# Designing a minibinder for GDP-mannose pyrophosphatase

The target is GDP-mannose pyrophosphatase: MEFEEKTISRKEIYQGPIFKLVQDQVELPEGKGTAQRDLIFHNGAVCVLAVTAEDKIVLVKQYRKAIEAVSYEIPAGKLELGENADPMAAALRELEEEVAYTAKLELLYDFYSAIGFCNEKLKLYLASDLVKVENPRPQDDDETLEVLEVSLEEAKNLIQSGHICDAKTIMAIQYWELQKK

The starting binder is: NEYLRRRAFRFARFLLRRVQANGGEPTDGSAEAFAVLLRALREHGIEPDDEFREVIAQYSVYYRAYLERKAQ

This is the structural model for those sequences.
């Protein structure tokens, strides 16, 4: 593999329910010696650009502890055990649980969110033909969110004001705008 | 890990609901997801509770029928 950094050793620093943190010692290419790589392994996630019949998109408003602020985002969720084999089913599950829609899905993008140190991979789906469903939250759900539907202009205003500050959500809104042109 | 067990249970229950809504026919992807989920429970040492075991048992009926159809 070009520029490959062969793993000499790997030390597990932390293993939690969401990610694993390791410290690798690697052999640098072209005889340049060794280096340390701090790496986060993550099971990945799905997210959904859901476009309504009224030409609006569905967003969720929620608190994000990592930035200690409220964020407006497209519906998204981490892949659960087994969901990597059927990420479209995972996307449908998140859409139903978070915003009470089912839909026809098409994969748009498959990308890394923070590739410099984390292998979290996101699959962004386009959802069309939205149909309301009843899907009560599981009794052990610890997520609190508010659902809203916004026009393209409202979405762009939310980006400009900083209320939308999330890469997957900005990417989805830009895709949506390009499709209208 | 109790967090992982809860999340796995939610997905298993979703898969069961979807296969029942689809006349008992899983897609190839959803059948694979069920198989991977079961393997992951074992690999992570996650013991299902009674409710989780019931969901697994119900889905397994459809999964076995799916495998039999694929073998034909």

Every structure and binding outcome here is a computed prediction, with no measurement behind it.

## The early turns of binder helices 1 and 2

Problem: The starting design has no reliably modelled position on the target, so its Tyr3, in helix 1, has no known partner. What does Tyr3Leu do?

Solution: Predicted affinity is essentially unchanged. With leucine the binder still cannot be placed, leaving no contacts to interpret. The starting design remains the current lead.

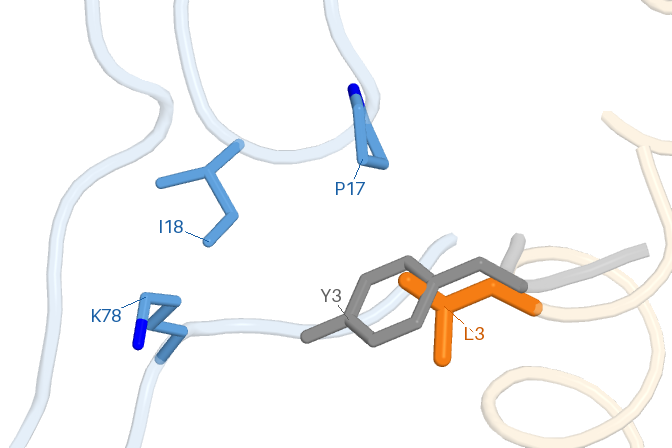
Binder substitution Tyr3Leu, with the old side chain in gray, the new one in orange, and target Pro17, Ile18 and Lys78 in blue. In every panel, a dashed line is a polar contact in that particular model; the text counts only contacts that most of the models share.

Problem: Binder Arg7 in helix 1 and Gly29 in helix 2 likewise have no assignable contacts. What follows from making Arg7Val and Gly29Ala together?

Solution: Predicted affinity rises, and this design becomes the current lead. The binder now docks with Val7 against target Glu80 and Ala29 against target Asp86. Valine may fit more easily than arginine, and alanine may steady its helix, but their contributions cannot be separated.

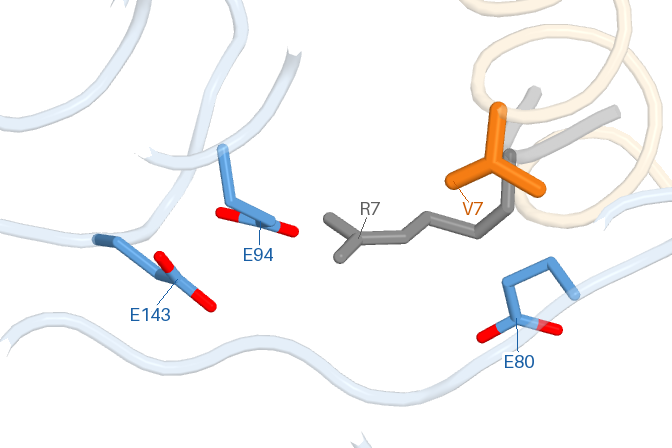
Arg7Val, shown with target Glu80, Glu94 and Glu143.

Problem: Binder Ser30 makes a backbone hydrogen bond to target Asp86. How does Ser30Ala fare?

Solution: The predicted effect is neutral, and the current lead keeps serine. Ala30 makes the same bond, which suggests that the hydroxyl is dispensable. Binder Phe11 also gains contact with target Ala90, without evident benefit.

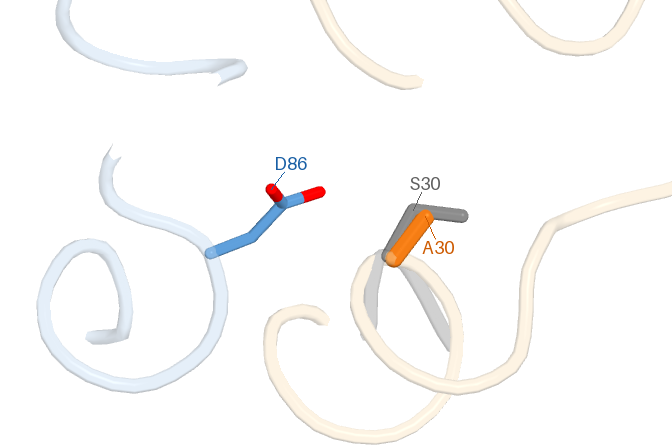
Ser30Ala beside target Asp86.

Problem: Near the bond between binder Ser30 and target Asp86, binder Ala33 grazes target Gly82, Ala85 and Asp86. What happens with Ser30Tyr plus Ala33Thr?

Solution: Predicted affinity falls sharply, and the binder loses its defined placement. Both side chains grow and may crowd the target, though either substitution could be responsible.

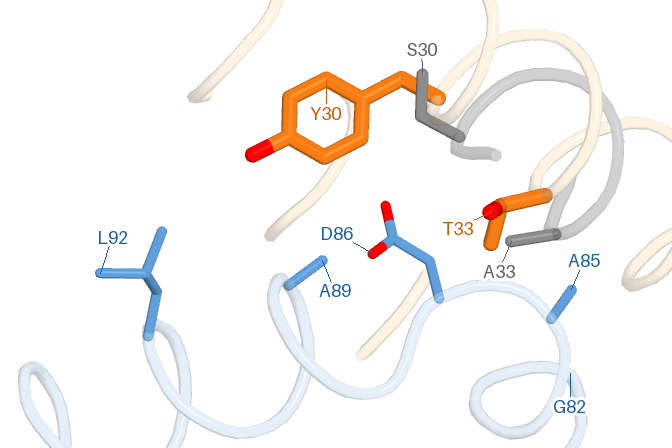
Ser30Tyr and Ala33Thr, with target Gly82, Ala85, Asp86, Ala89 and Leu92.

Problem: Binder Val7 rests against target Glu80, while binder Ser30 bonds to target Asp86. What is the effect of Val7Arg with Ser30Asp?

Solution: The pair is predicted to weaken binding greatly, and no dependable complex emerges. Aspartate may repel target Asp86, and the restored arginine may fit poorly, but neither is tested alone. Val7 and Ser30 stay.

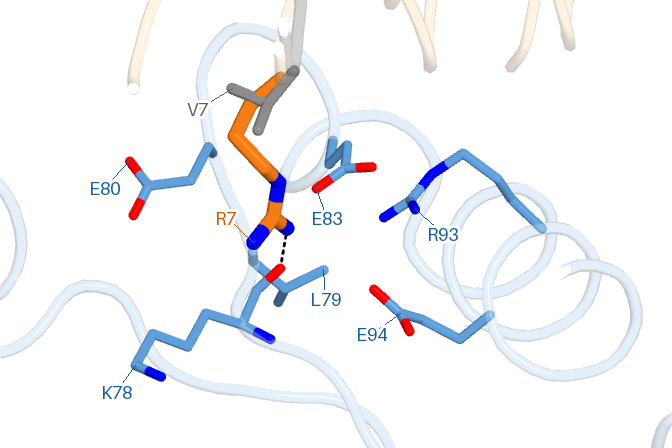
Val7Arg, with target residues including Glu80, Glu83, Arg93 and Glu94.

## Facing the target helix

Problem: Phe14, in binder helix 1, lies against Ala89, Leu92, Arg93 and Glu96 on a target helix. What does Phe14Glu do?

Solution: The predicted effect is strongly negative, with no settled binding position. The ring covers alanine, leucine and the carbon stems of two charged residues. Glutamate probably sacrifices that packing while bringing a negative charge close to target Glu96.

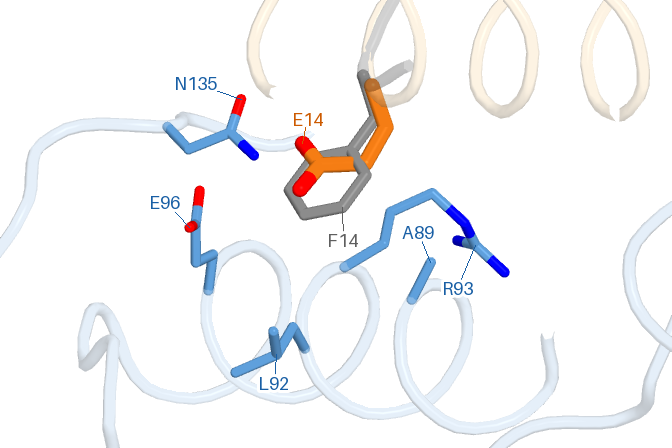
Phe14Glu laid onto the earlier design's pose, with target Ala89, Leu92, Arg93, Glu96 and Asn135.

Problem: Binder Phe14 still covers that same patch, including target Arg93 and Glu96. What about the opposite charge, Phe14Arg?

Solution: Predicted affinity again falls steeply, and the docking becomes uncertain. Since both charges fare poorly, the likely need here is a hydrophobic side chain. The current lead keeps Phe14.

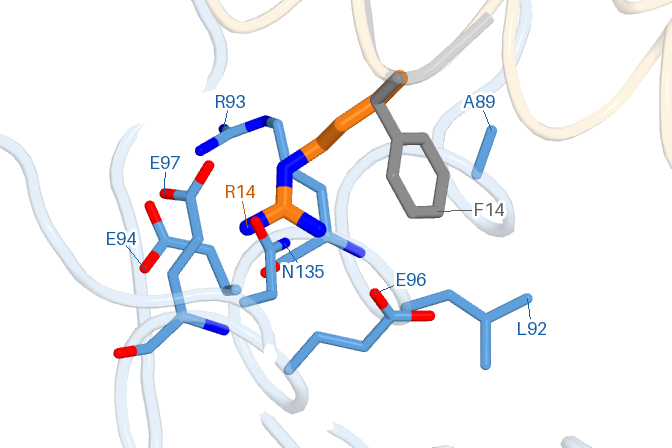
Phe14Arg laid onto the earlier design's pose, with target residues including Ala89, Leu92, Arg93 and Glu96.

## Binder helix 2 along target Leu81 to Asp86

Problem: Binder Leu37 makes only glancing contact with Leu81 and Gly82 in a target loop. How does Leu37Pro fare?

Solution: This substitution is predicted to weaken binding severely, and the binder can no longer be placed with confidence. Proline lacks the backbone NH that helical hydrogen bonding needs, so it probably distorts helix 2. Leucine stays.

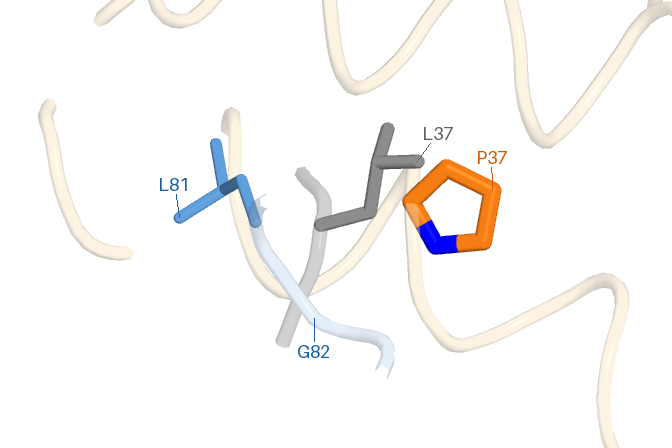
Leu37Pro near target Leu81 and Gly82.

Problem: Binder Ala40 sits against target Leu81. What follows from Ala40Gln?

Solution: The predicted effect is positive, and Gln40 joins the current lead. It keeps the Leu81 contact and hydrogen bonds to the backbone of target Gly82, while binder Leu37 settles against Leu81. The likely advantage is reach, since glutamine can lie along a nonpolar neighbor and still offer its amide to the loop.

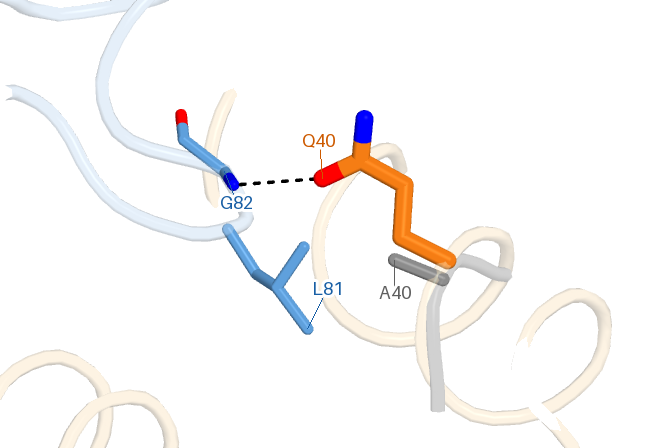
Ala40Gln with target Leu81 and Gly82.

Problem: In the current lead, binder Ala33 rests on target Ala85. What does Ala33Phe do?

Solution: Predicted affinity falls a long way, and no reliable binding arrangement remains. Helix 2 probably passes too close to the target here to accommodate a ring. Ala33 is retained.

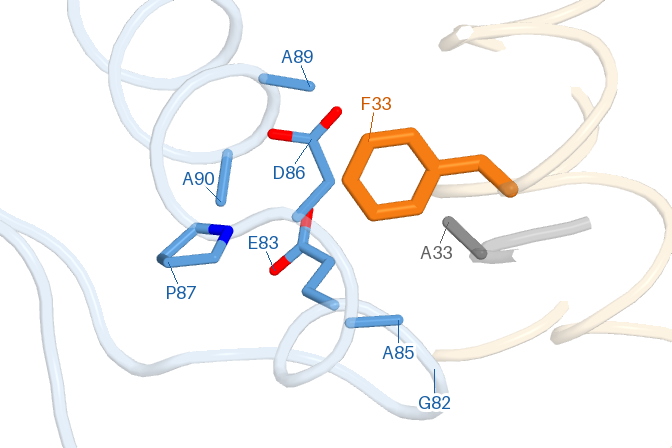
Ala33Phe, with target residues including Gly82, Ala85, Asp86 and Ala89.

Problem: Binder Ala29 touches target Asp86. What is the effect of Ala29Arg?

Solution: Predicted binding holds about steady, so Ala29 stays. Arginine also lies against Asp86 but forms no salt bridge with it. This position at the start of the helix seems to have room for a long side chain without rewarding it.

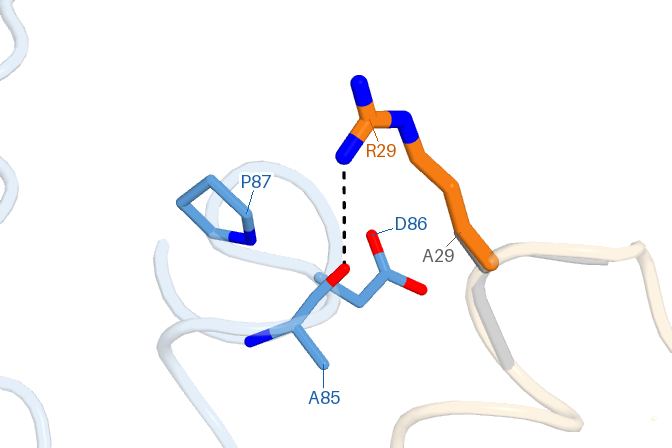
Ala29Arg beside target Ala85, Asp86 and Pro87.

## The edges of the interface

Problem: Arg17, in binder helix 1, forms a salt bridge with target Glu96. How does Arg17Ile fare?

Solution: The predicted effect is large and negative, and the current lead keeps arginine. Ile17 finds no lasting partner. Binder Arg10 also loses its salt bridge to target Glu97, and binder Phe11 loses contact with target Arg93, suggesting that Arg17 helps hold the whole helix in position.

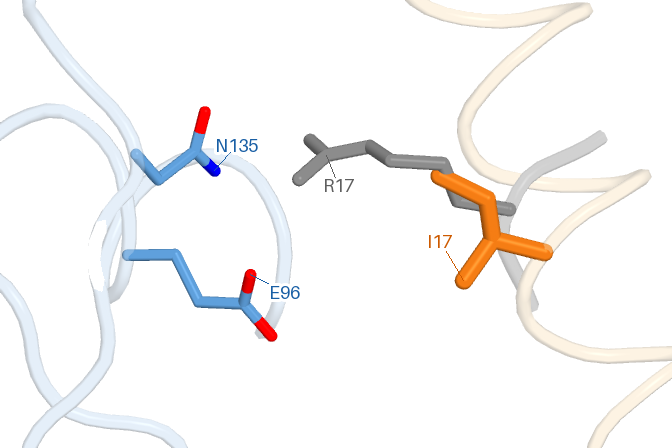
Arg17Ile with target Glu96 and Asn135.

Problem: His44, in binder helix 2, only brushes target Leu81. What happens with His44Arg?

Solution: Predicted affinity rises, and Arg44 is carried forward. It packs against Leu81, and binder Phe11 gains contact with target Ala90. Because leucine is uncharged, the benefit plausibly comes from the reach of arginine's long carbon stem.

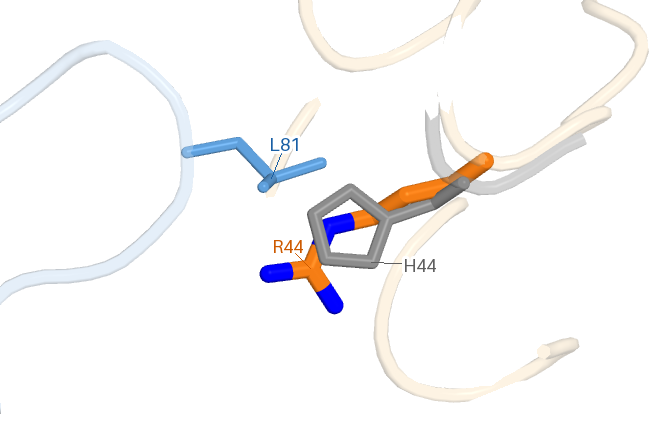
His44Arg beside target Leu81.

## The middle of the interface

Problem: Binder Ala33 now lightly touches target Gly82, Ala85 and Asp86. What does Ala33Ser do?

Solution: Serine is predicted to weaken binding greatly and is not kept. It does hydrogen bond to the backbone of target Gly82, but binder Phe11 loses its contact with target Ala90. Taken with the phenylalanine and threonine designs, this suggests a tight space where even an added hydroxyl disturbs nearby packing.

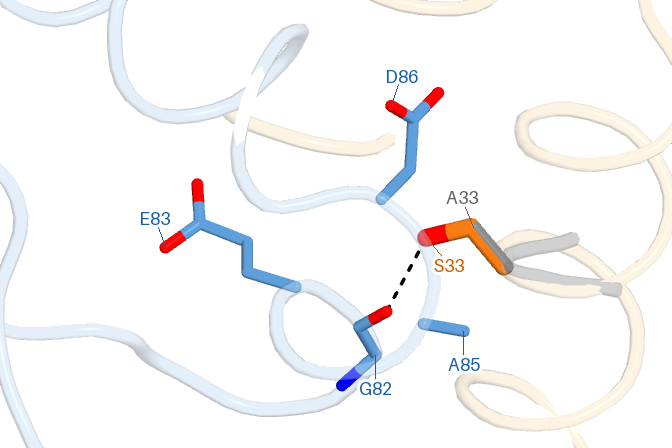
Ala33Ser with target Gly82, Glu83, Ala85 and Asp86.

Problem: Binder Phe11 contacts target Gly82, Glu83, Ala89, Ala90 and Arg93. What follows from Phe11Lys?

Solution: Predicted affinity falls drastically, and the model no longer settles on a complex. The ring spans the target's loop and helix. A narrow, charged lysine probably cannot fill that space and may be repelled by Arg93. Phe11 stays.

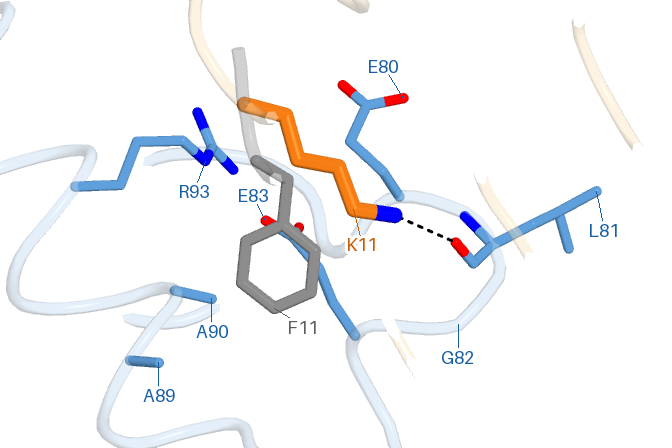
Phe11Lys, with target residues including Gly82, Glu83, Ala89, Ala90 and Arg93.

Problem: Binder Arg10 forms a salt bridge with target Glu97, touches target Pro138 and sits near the like charge of target Arg93. How does Arg10Asp fare?

Solution: The predicted effect is negative, so Arg10 remains. Aspartate contacts target Arg137 and forms a salt bridge with it, but also lies close to the negative Glu97. The new pairing apparently does not repay turning an attraction into a repulsion.

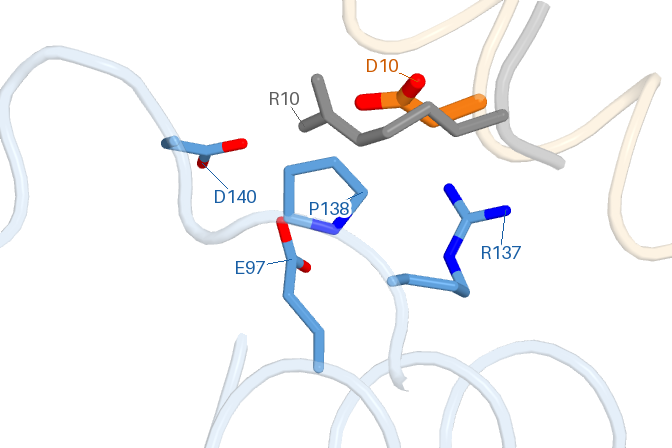
Arg10Asp with target Glu97, Arg137, Pro138 and Asp140.

Problem: Val36, in binder helix 2, lies against target Gly82. What is the effect of Val36Ala?

Solution: Predicted affinity stays about level, and the current lead retains valine. Alanine only skims Gly82, so the fuller contact seems to contribute little.

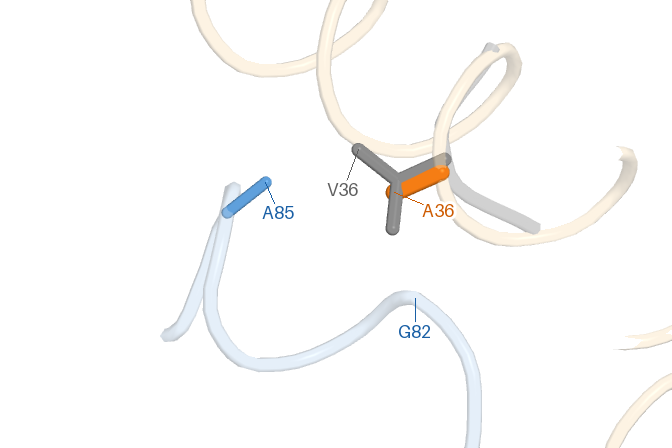
Val36Ala near target Gly82 and Ala85.

Problem: Binder Phe14 continues to cover target Ala89, Leu92, Arg93 and Glu96. What does Phe14Ile do?

Solution: Isoleucine is predicted to strengthen binding and enters the current lead. It keeps all those contacts except Glu96. Binder Val7 now packs against target Arg93, while binder Phe11 loses that contact. Binder Arg10 packs against target Arg93 and Glu97, and its charge no longer sits close to that of Arg93. A smaller side chain that is still hydrophobic may let these neighbors arrange themselves more favorably.

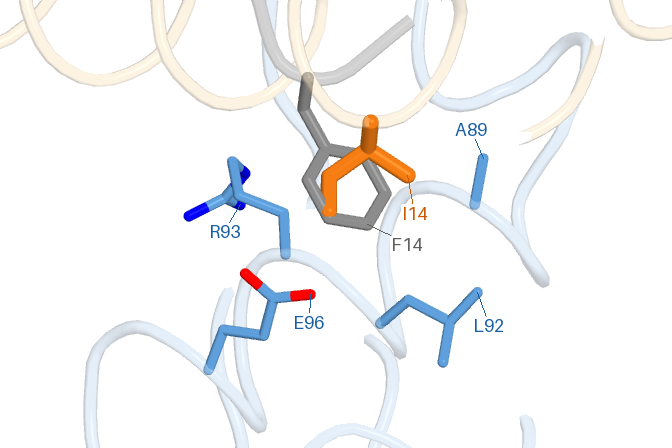
Phe14Ile with target Ala89, Leu92, Arg93 and Glu96.

## The whole interface

The best design overall carries Arg7Val, Phe14Ile, Gly29Ala, Ala40Gln and His44Arg. Its predicted affinity is far above that of the start, and its interface is modelled with confidence.

Its sequence is: NEYLRRVAFRFARILLRRVQANGGEPTDASAEAFAVLLRQLRERGIEPDDEFREVIAQYSVYYRAYLERKAQ

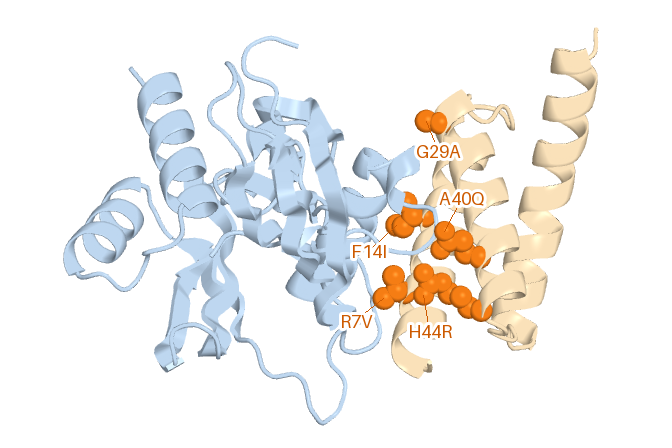
The whole final complex, with the target in pale blue, the binder in pale orange and the side chains that differ from the start as orange spheres.

On binder helix 1, the predictions favor a hydrophobic center bordered by positive charges. Phe11 covers target Gly82, Glu83, Ala89 and Ala90, while Ile14 covers target Ala89, Leu92 and Arg93. Around them, binder Arg6 and Arg10 form salt bridges with target Glu97, Arg17 with target Glu96, and Arg18 with target Asp86, although Arg6 and Arg18 are never varied. Binder Val7 packs against target Glu80 and Arg93, and binder Tyr3 hydrogen bonds to Glu80.

On binder helix 2, they favor a small alanine at position 33 and long side chains at 40 and 44, which join Leu37 around target Leu81. The hydrogen bond from Gln40 to target Gly82 is absent from the final model, so packing may be its more durable role. Binder positions 29, 30 and 36 are more forgiving, accepting arginine at the first and alanine at the other two.

The predictions disfavor charge at binder positions 11 and 14, loss of the arginines at 10 and 17, anything larger than alanine at 33, and proline in the middle of helix 2.